Researcher: The target is an HMA domain-containing protein from Xanthomonadaceae: MEFHIRIAGPRVEVEAIKRRLLDLDPAGLVDLDADSGVLRVSTLAQPAELAGVLAAVGHPVAQRDIELQPSVCCGGCSG

The starting antibody Fv, with its heavy chain (HC) and light chain (LC) each numbered sequentially, is: VH: QVQLVQSGAEVKKPGASVKVSCKASGYTFASRYHHWVRQAPGQGLEWMGYIFAIYGRIKYNEKFRGKATMTSDTSASTAYMELSSLRSDDTAVYYCARDTPLNYALDYWGQGTTVTVSS VL: DIVMTQSPSTLSASVGDRVTITCKASQDIKKYLAWYQQKPGKAPKLLISDASTLQSGVPSRFSGSGSGTEFTLTISSLQPDDFATYFCQQDSKRPFTFGQGTKLEIK

Computed backbone of the complex, before any changes:
Amino acid sequence: MEFHIRIAGPRVEVEAIKRRLLDLDPAGLVDLDADSGVLRVSTLAQPAELAGVLAAVGHPVAQRDIELQPSVCCGGCSG
Amino acid sequence: QVQLVQSGAEVKKPGASVKVSCKASGYTFASRYHHWVRQAPGQGLEWMGYIFAIYGRIKYNEKFRGKATMTSDTSASTAYMELSSLRSDDTAVYYCARDTPLNYALDYWGQGTTVTVSS
Amino acid sequence: DIVMTQSPSTLSASVGDRVTITCKASQDIKKYLAWYQQKPGKAPKLLISDASTLQSGVPSRFSGSGSGTEFTLTISSLQPDDFATYFCQQDSKRPFTFGQGTKLEIK
């Protein structure tokens, strides 16, 4: 599944997030869209676990800010 | 003033259990990973595992699975490690340590707890 | 498990010397290596993370280099406070294994 996460505040260390995610989900992928400031995460990890990873690297987010990206963006794309 | 303060030295007989505590101060305990590392007398360092209090995430070095049980109490900012069925080769200094947000390097360590198992 | 092998096991040196300690990984760990200093009766102290990043408060005479499978810790001008045991640790893959240590002794 793919999640989009809007990161507010200081610069995001994508490598640090990726390392924590890969320790949790070896098949996980992380990418920062520099234009939008949106972190895109492909993983089998639960949204709560992703929130934990982000908190561990100093960028805590609410679980509601972790947006699941279905193949058709309906209902779950509004913030 | 980040600080990790561990419980005092223990002398135990074979077959007993021991629970070591590690109290954190000067930072948000729940948002950091805490690791346990052992050092047998005159020997090197062995990574035992880590615990992340948010979501109760625990990973053990498989060598210590069944020997060590790691827990935490977020309201007390304290990590715990219990060693069961103690043997003489469990005699070591046990350290707790915190990692960095950027990697798993251990930037702050407790003073160590000596566990002596004598027959 | 990734085996970390340090060399030498013991190193004798004098104040003012330049010393180098080597750490070799049994497989590629990229830059994911830390160096620690430990004095007798004390907990280890982090010196360097990510192969070359100096921890805050660590003297600049300490430096680290390497990637992949070979890494070095260098002390450019040895001070009396530097006589200790040094450990490397990989943090690429669990279990996060340590090298066996290098004891740096006064000559």

Modeller: All structures and binding changes here are computed predictions, not measurements.

Researcher: The first step is HC Ser31 to Asn, in CDR-H1. What happens?

Modeller: Predicted affinity is higher, so the mutation joins the parent sequence. Either residue only grazes target Ala55 and Ala56, but HC Ile54 now rests against target Gly52, so the benefit may be indirect.

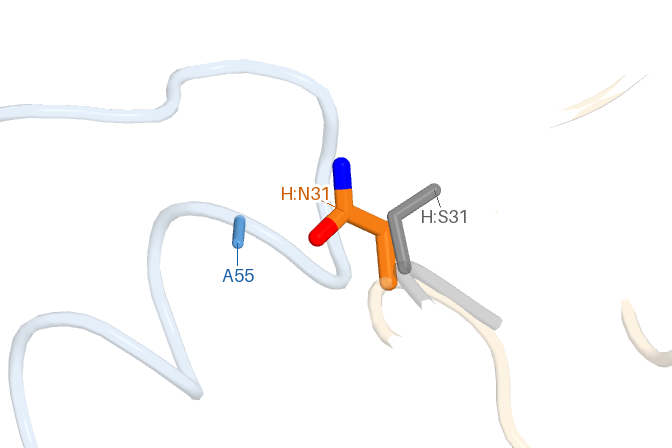
HC Ser31 to Asn near target Ala55, with the old side chain gray, the new one orange and the target blue. In every panel, a dashed line is a polar contact in that particular model; the text counts only contacts that most of the models share.

Researcher: What about HC Tyr50 to Phe in CDR-H2, with LC Asp91 to Lys in CDR-L3?

Modeller: The pair is expected to reduce affinity sharply and is dropped. In the parent sequence, HC Tyr50 hydrogen-bonds to target Asp23, and LC Asp91 forms a salt bridge with target Arg19. The variant has no reliable pose. Removing the hydroxyl or reversing the charge could each be responsible.

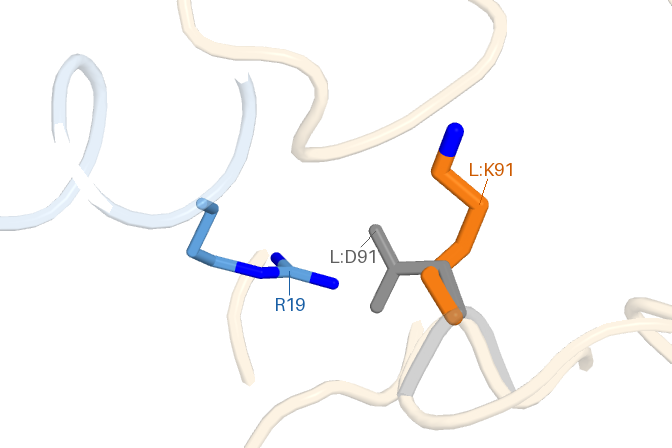
LC Asp91 to Lys beside target Arg19, overlaid on the parent sequence's pose.

Researcher: And HC Asp99 to Glu, in CDR-H3?

Modeller: Predicted affinity is far lower, so Asp stays. It makes a salt bridge with target Arg20, whereas the Glu variant cannot be placed with confidence. Since the charge is unchanged, the site probably has little tolerance for an extra methylene.

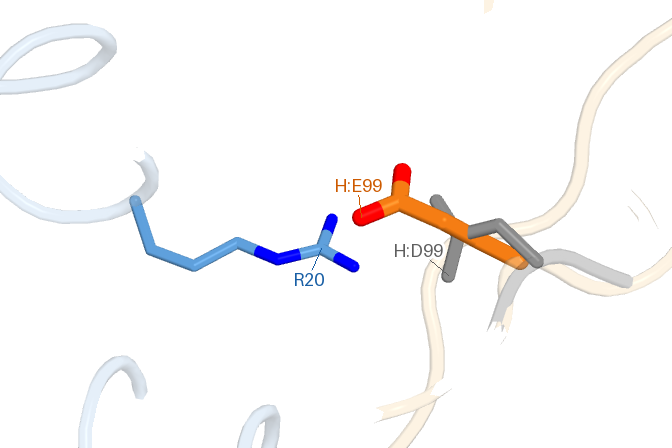
HC Asp99 to Glu, with target Arg20.

Researcher: How does HC Tyr33 to Asp fare alongside LC Lys31 to Asp, in each chain's first CDR?

Modeller: This step is expected to reduce affinity greatly, and neither mutation is kept. HC Tyr33 lies against target Arg20 and Ala56, while LC Lys31 pairs with target Glu15. The variant's binding mode is uncertain. Lost aromatic packing and repulsion from that glutamate are both plausible causes.

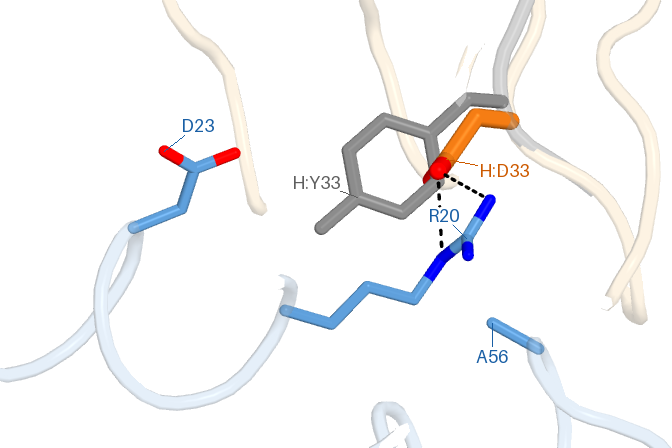
HC Tyr33 to Asp, with target Arg20, Asp23 and Ala56.

Researcher: What does HC Tyr55 to Ile do in CDR-H2?

Modeller: It is expected to enhance affinity and is carried forward. Tyr contacts target Leu24, Glu49 and Gly52. Ile keeps the first two, and HC Asn31 settles against target Ala55. A less bulky side chain may let neighbouring loops fit better.

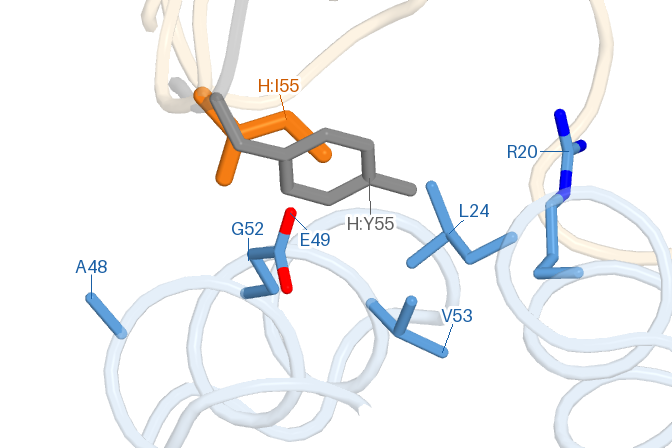
HC Tyr55 to Ile among target residues including Leu24, Glu49 and Gly52.

Researcher: Next is HC Tyr104 to Leu, in CDR-H3.

Modeller: Predicted affinity is lower, and Tyr remains. Its ring lies against target Arg19 and Arg20, while Leu reaches only Arg19. Elsewhere, contacts with target Asp23 are gained, but packing on target Leu24, Gly52 and Ala55 is lost. A flat ring may suit this arginine-rich surface better than a branched chain.

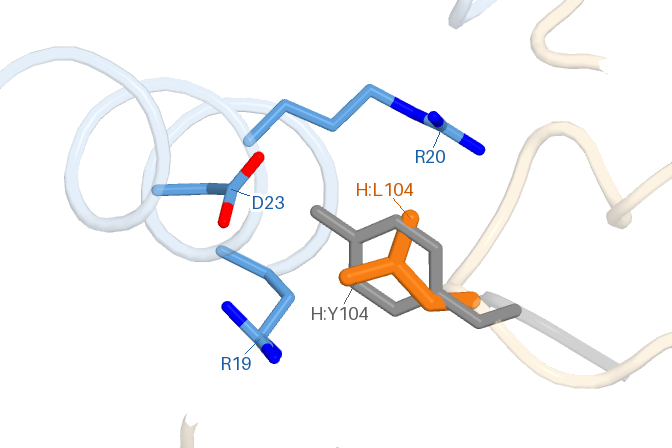
HC Tyr104 to Leu, with target Arg19, Arg20 and Asp23.

Researcher: And HC Tyr104 to Arg?

Modeller: That is expected to reduce affinity substantially, so it is discarded. The new Arg still touches target Arg20 and forms a salt bridge with target Asp23, but it loses target Arg19 and brings positive charge close to Arg20. Repulsion and loss of the ring probably outweigh the new bridge.

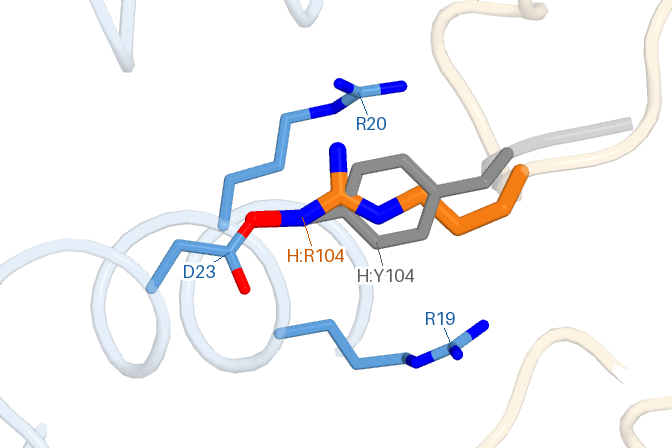
HC Tyr104 to Arg, with target Arg19, Arg20 and Asp23.

Researcher: In the same loop, what about HC Pro101 to Ile?

Modeller: Pro is retained, because predicted affinity is lower with Ile. Both sit against target Val57, so the contacts don't explain the difference. Proline's rigidity may help hold the loop's shape.

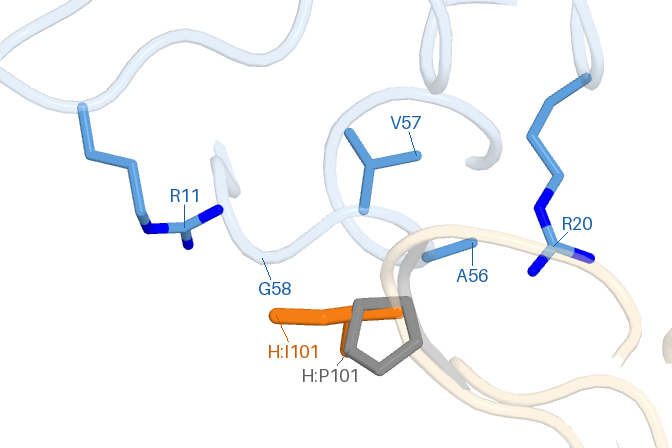
HC Pro101 to Ile near target residues including Ala56, Val57 and Gly58.

Researcher: What comes of LC Ser92 to Asp, in CDR-L3?

Modeller: Predicted affinity is essentially unchanged, and the parent sequence keeps Ser. Both residues merely brush target Arg19, which suggests that an opposite charge adds little without a close pairing.

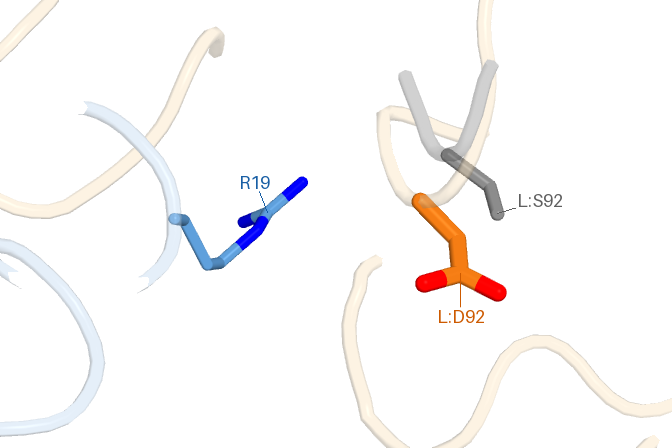
LC Ser92 to Asp, with target Arg19.

Researcher: The next step combines HC Arg57 to Met, in CDR-H2, with HC Tyr104 to Phe.

Modeller: Together they are expected to enhance affinity, and both enter the parent sequence. Arg hydrogen-bonds to the backbone of target Asp23 and leans on target Leu24, whereas Met only skims Leu24. Phe keeps the ring against target Arg20 and contacts target Asp23 in place of Arg19.

Elsewhere, LC Asp50 gains a salt bridge with target Arg19, while HC Tyr50 adds packing on target Asp23 and LC Arg94 a hydrogen bond to its backbone. Those gains may explain the result, but neither mutation can be credited alone.

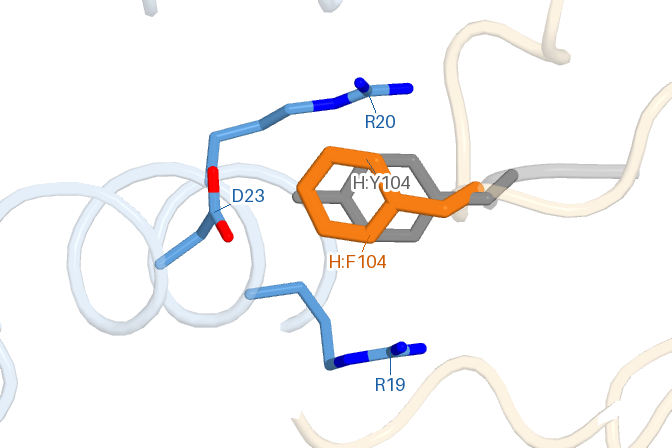
HC Tyr104 to Phe, with target Arg19, Arg20 and Asp23.

Researcher: From there, what does HC Phe104 to Asn do?

Modeller: Predicted affinity is lower, so Phe stays. Its packing on target Arg20 and Asp23 gives way to faint contact with Arg19 and Arg20. Some contacts appear elsewhere, but others go, including the hydrogen bond from LC Tyr32 to target Glu15. Again, the position seems to prefer an aromatic ring.

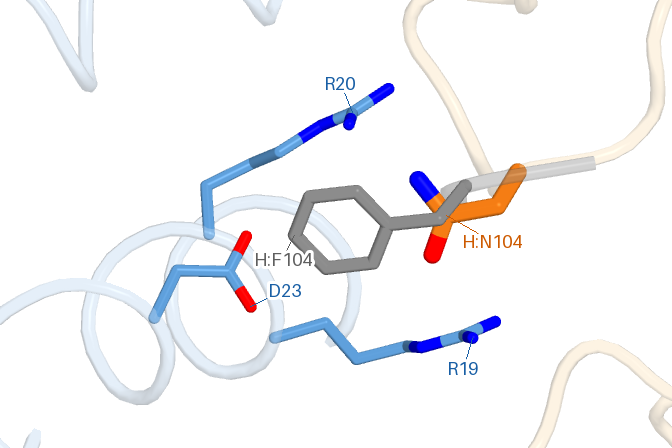
HC Phe104 to Asn, with target Arg19, Arg20 and Asp23.

Researcher: And next door, HC Asn103 to Arg?

Modeller: It is expected to reduce affinity steeply and is left out. The backbone hydrogen bond to target Arg20 survives, and HC Leu102 even gains contact with target Ala16, so the contacts don't account for the loss. A long, positive side chain may be unwelcome near the target's arginines.

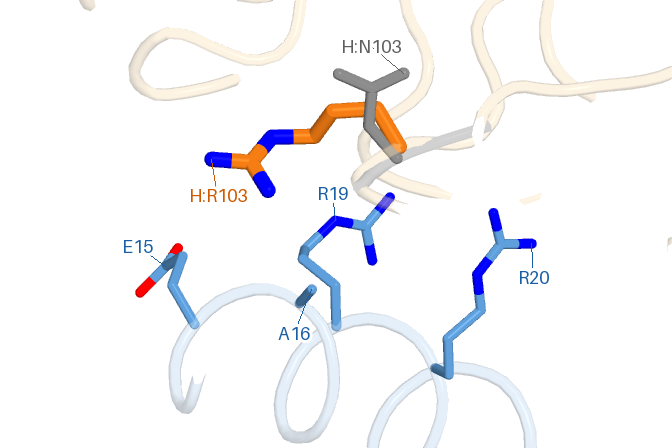
HC Asn103 to Arg, with target Glu15, Ala16, Arg19 and Arg20.

Researcher: What about HC Asn103 to Gln with LC Asp91 to Glu?

Modeller: The pair gives lower predicted affinity, and neither is adopted. HC Gln103 keeps the backbone bond to target Arg20 and adds packing on target Arg19. LC Glu91 preserves the salt bridge to that Arg19 but loses the backbone hydrogen bond to it. Although HC Pro101 and Leu102 gain contacts, lengthening one or both side chains may disturb the fit.

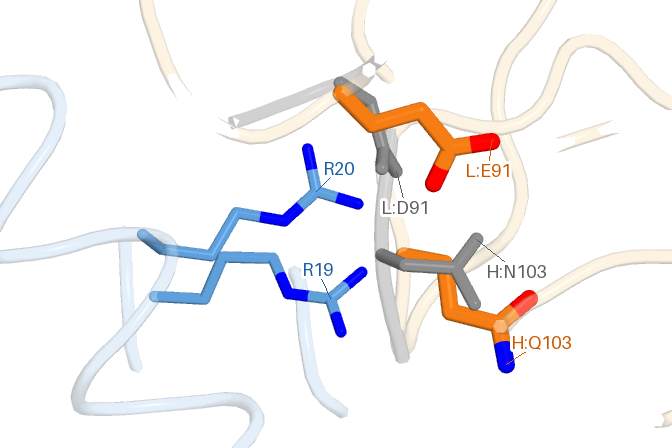
HC Asn103 to Gln and LC Asp91 to Glu, with target Arg19 and Arg20.

Researcher: How does HC Ile55 to Asn fare with LC Arg94 to Met, in CDR-L3?

Modeller: Predicted affinity is much lower, so the parent sequence stands. HC Ile55 rests on target Glu49, and LC Arg94 holds target Asp23 through a salt bridge, packing and a hydrogen bond to its backbone. No dependable pose emerges for the variant. Losing that arginine is a likely cause, though this step doesn't isolate it.

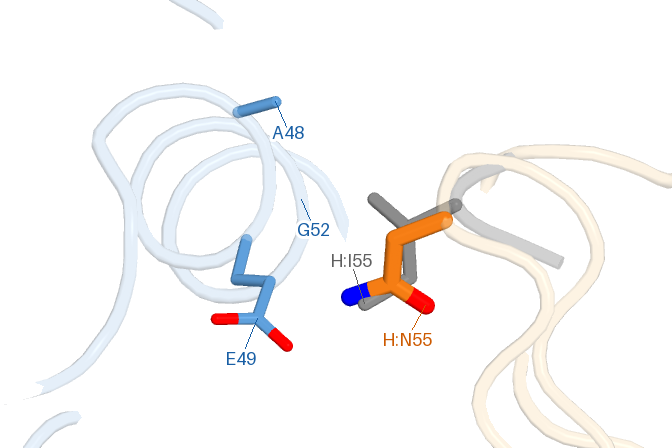
HC Ile55 to Asn, with target Ala48, Glu49 and Gly52.

Researcher: And HC Ile55 to Lys?

Modeller: Predicted affinity is about the same, and Ile is kept. Lys contacts target Ala48 instead of Glu49, forming no salt bridge, while HC Met57 picks up target Leu24 and Glu49. These shifts may offset one another.

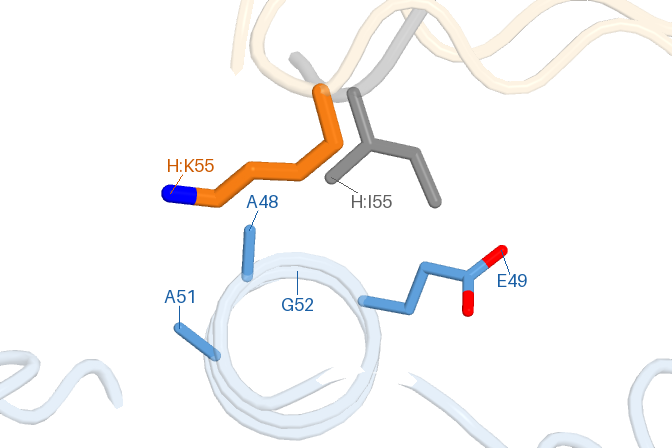
HC Ile55 to Lys, with target Ala48, Glu49, Ala51 and Gly52.

Researcher: Which design is best overall?

Modeller: The one carrying HC Ser31 to Asn, Tyr55 to Ile, Arg57 to Met and Tyr104 to Phe, with LC unchanged. Its predicted affinity is far higher than the starting design's, and its interface is modelled with moderate confidence: VH: QVQLVQSGAEVKKPGASVKVSCKASGYTFANRYHHWVRQAPGQGLEWMGYIFAIIGMIKYNEKFRGKATMTSDTSASTAYMELSSLRSDDTAVYYCARDTPLNFALDYWGQGTTVTVSS VL: DIVMTQSPSTLSASVGDRVTITCKASQDIKKYLAWYQQKPGKAPKLLISDASTLQSGVPSRFSGSGSGTEFTLTISSLQPDDFATYFCQQDSKRPFTFGQGTKLEIK

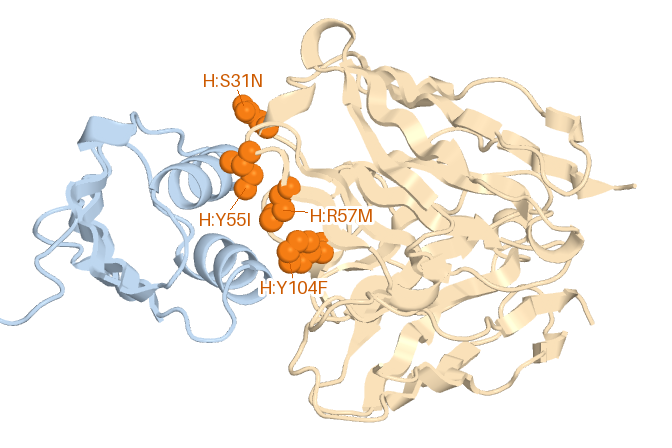
The whole final complex, with the target pale blue, the binder pale orange and side chains that differ from the start as orange spheres.

Researcher: So what does this target want from a binder?

Modeller: The predictions favor closely fitted charge pairs: LC Asp50 and Asp91 with target Arg19, HC Asp99 with target Arg20, and LC Arg94 with target Asp23. Aromatic residues surround them, namely HC Tyr33, Tyr50 and Phe104, and LC Tyr32. HC Phe52 covers target Gly52 and Ala56. In CDR-H3, Pro is preferred over Ile at HC 101, and the backbones of HC Thr100 and Asn103 bond to target Arg20.

At the edges, the predictions favor Asn at HC 31, Ile or Lys over Tyr at HC 55, and HC Met57 in combination with Phe104. They argue against lengthening HC Asp99, breaking the charge pairs, removing the ring at HC 104, or placing Arg at HC 103 or 104 beside the target's own arginines.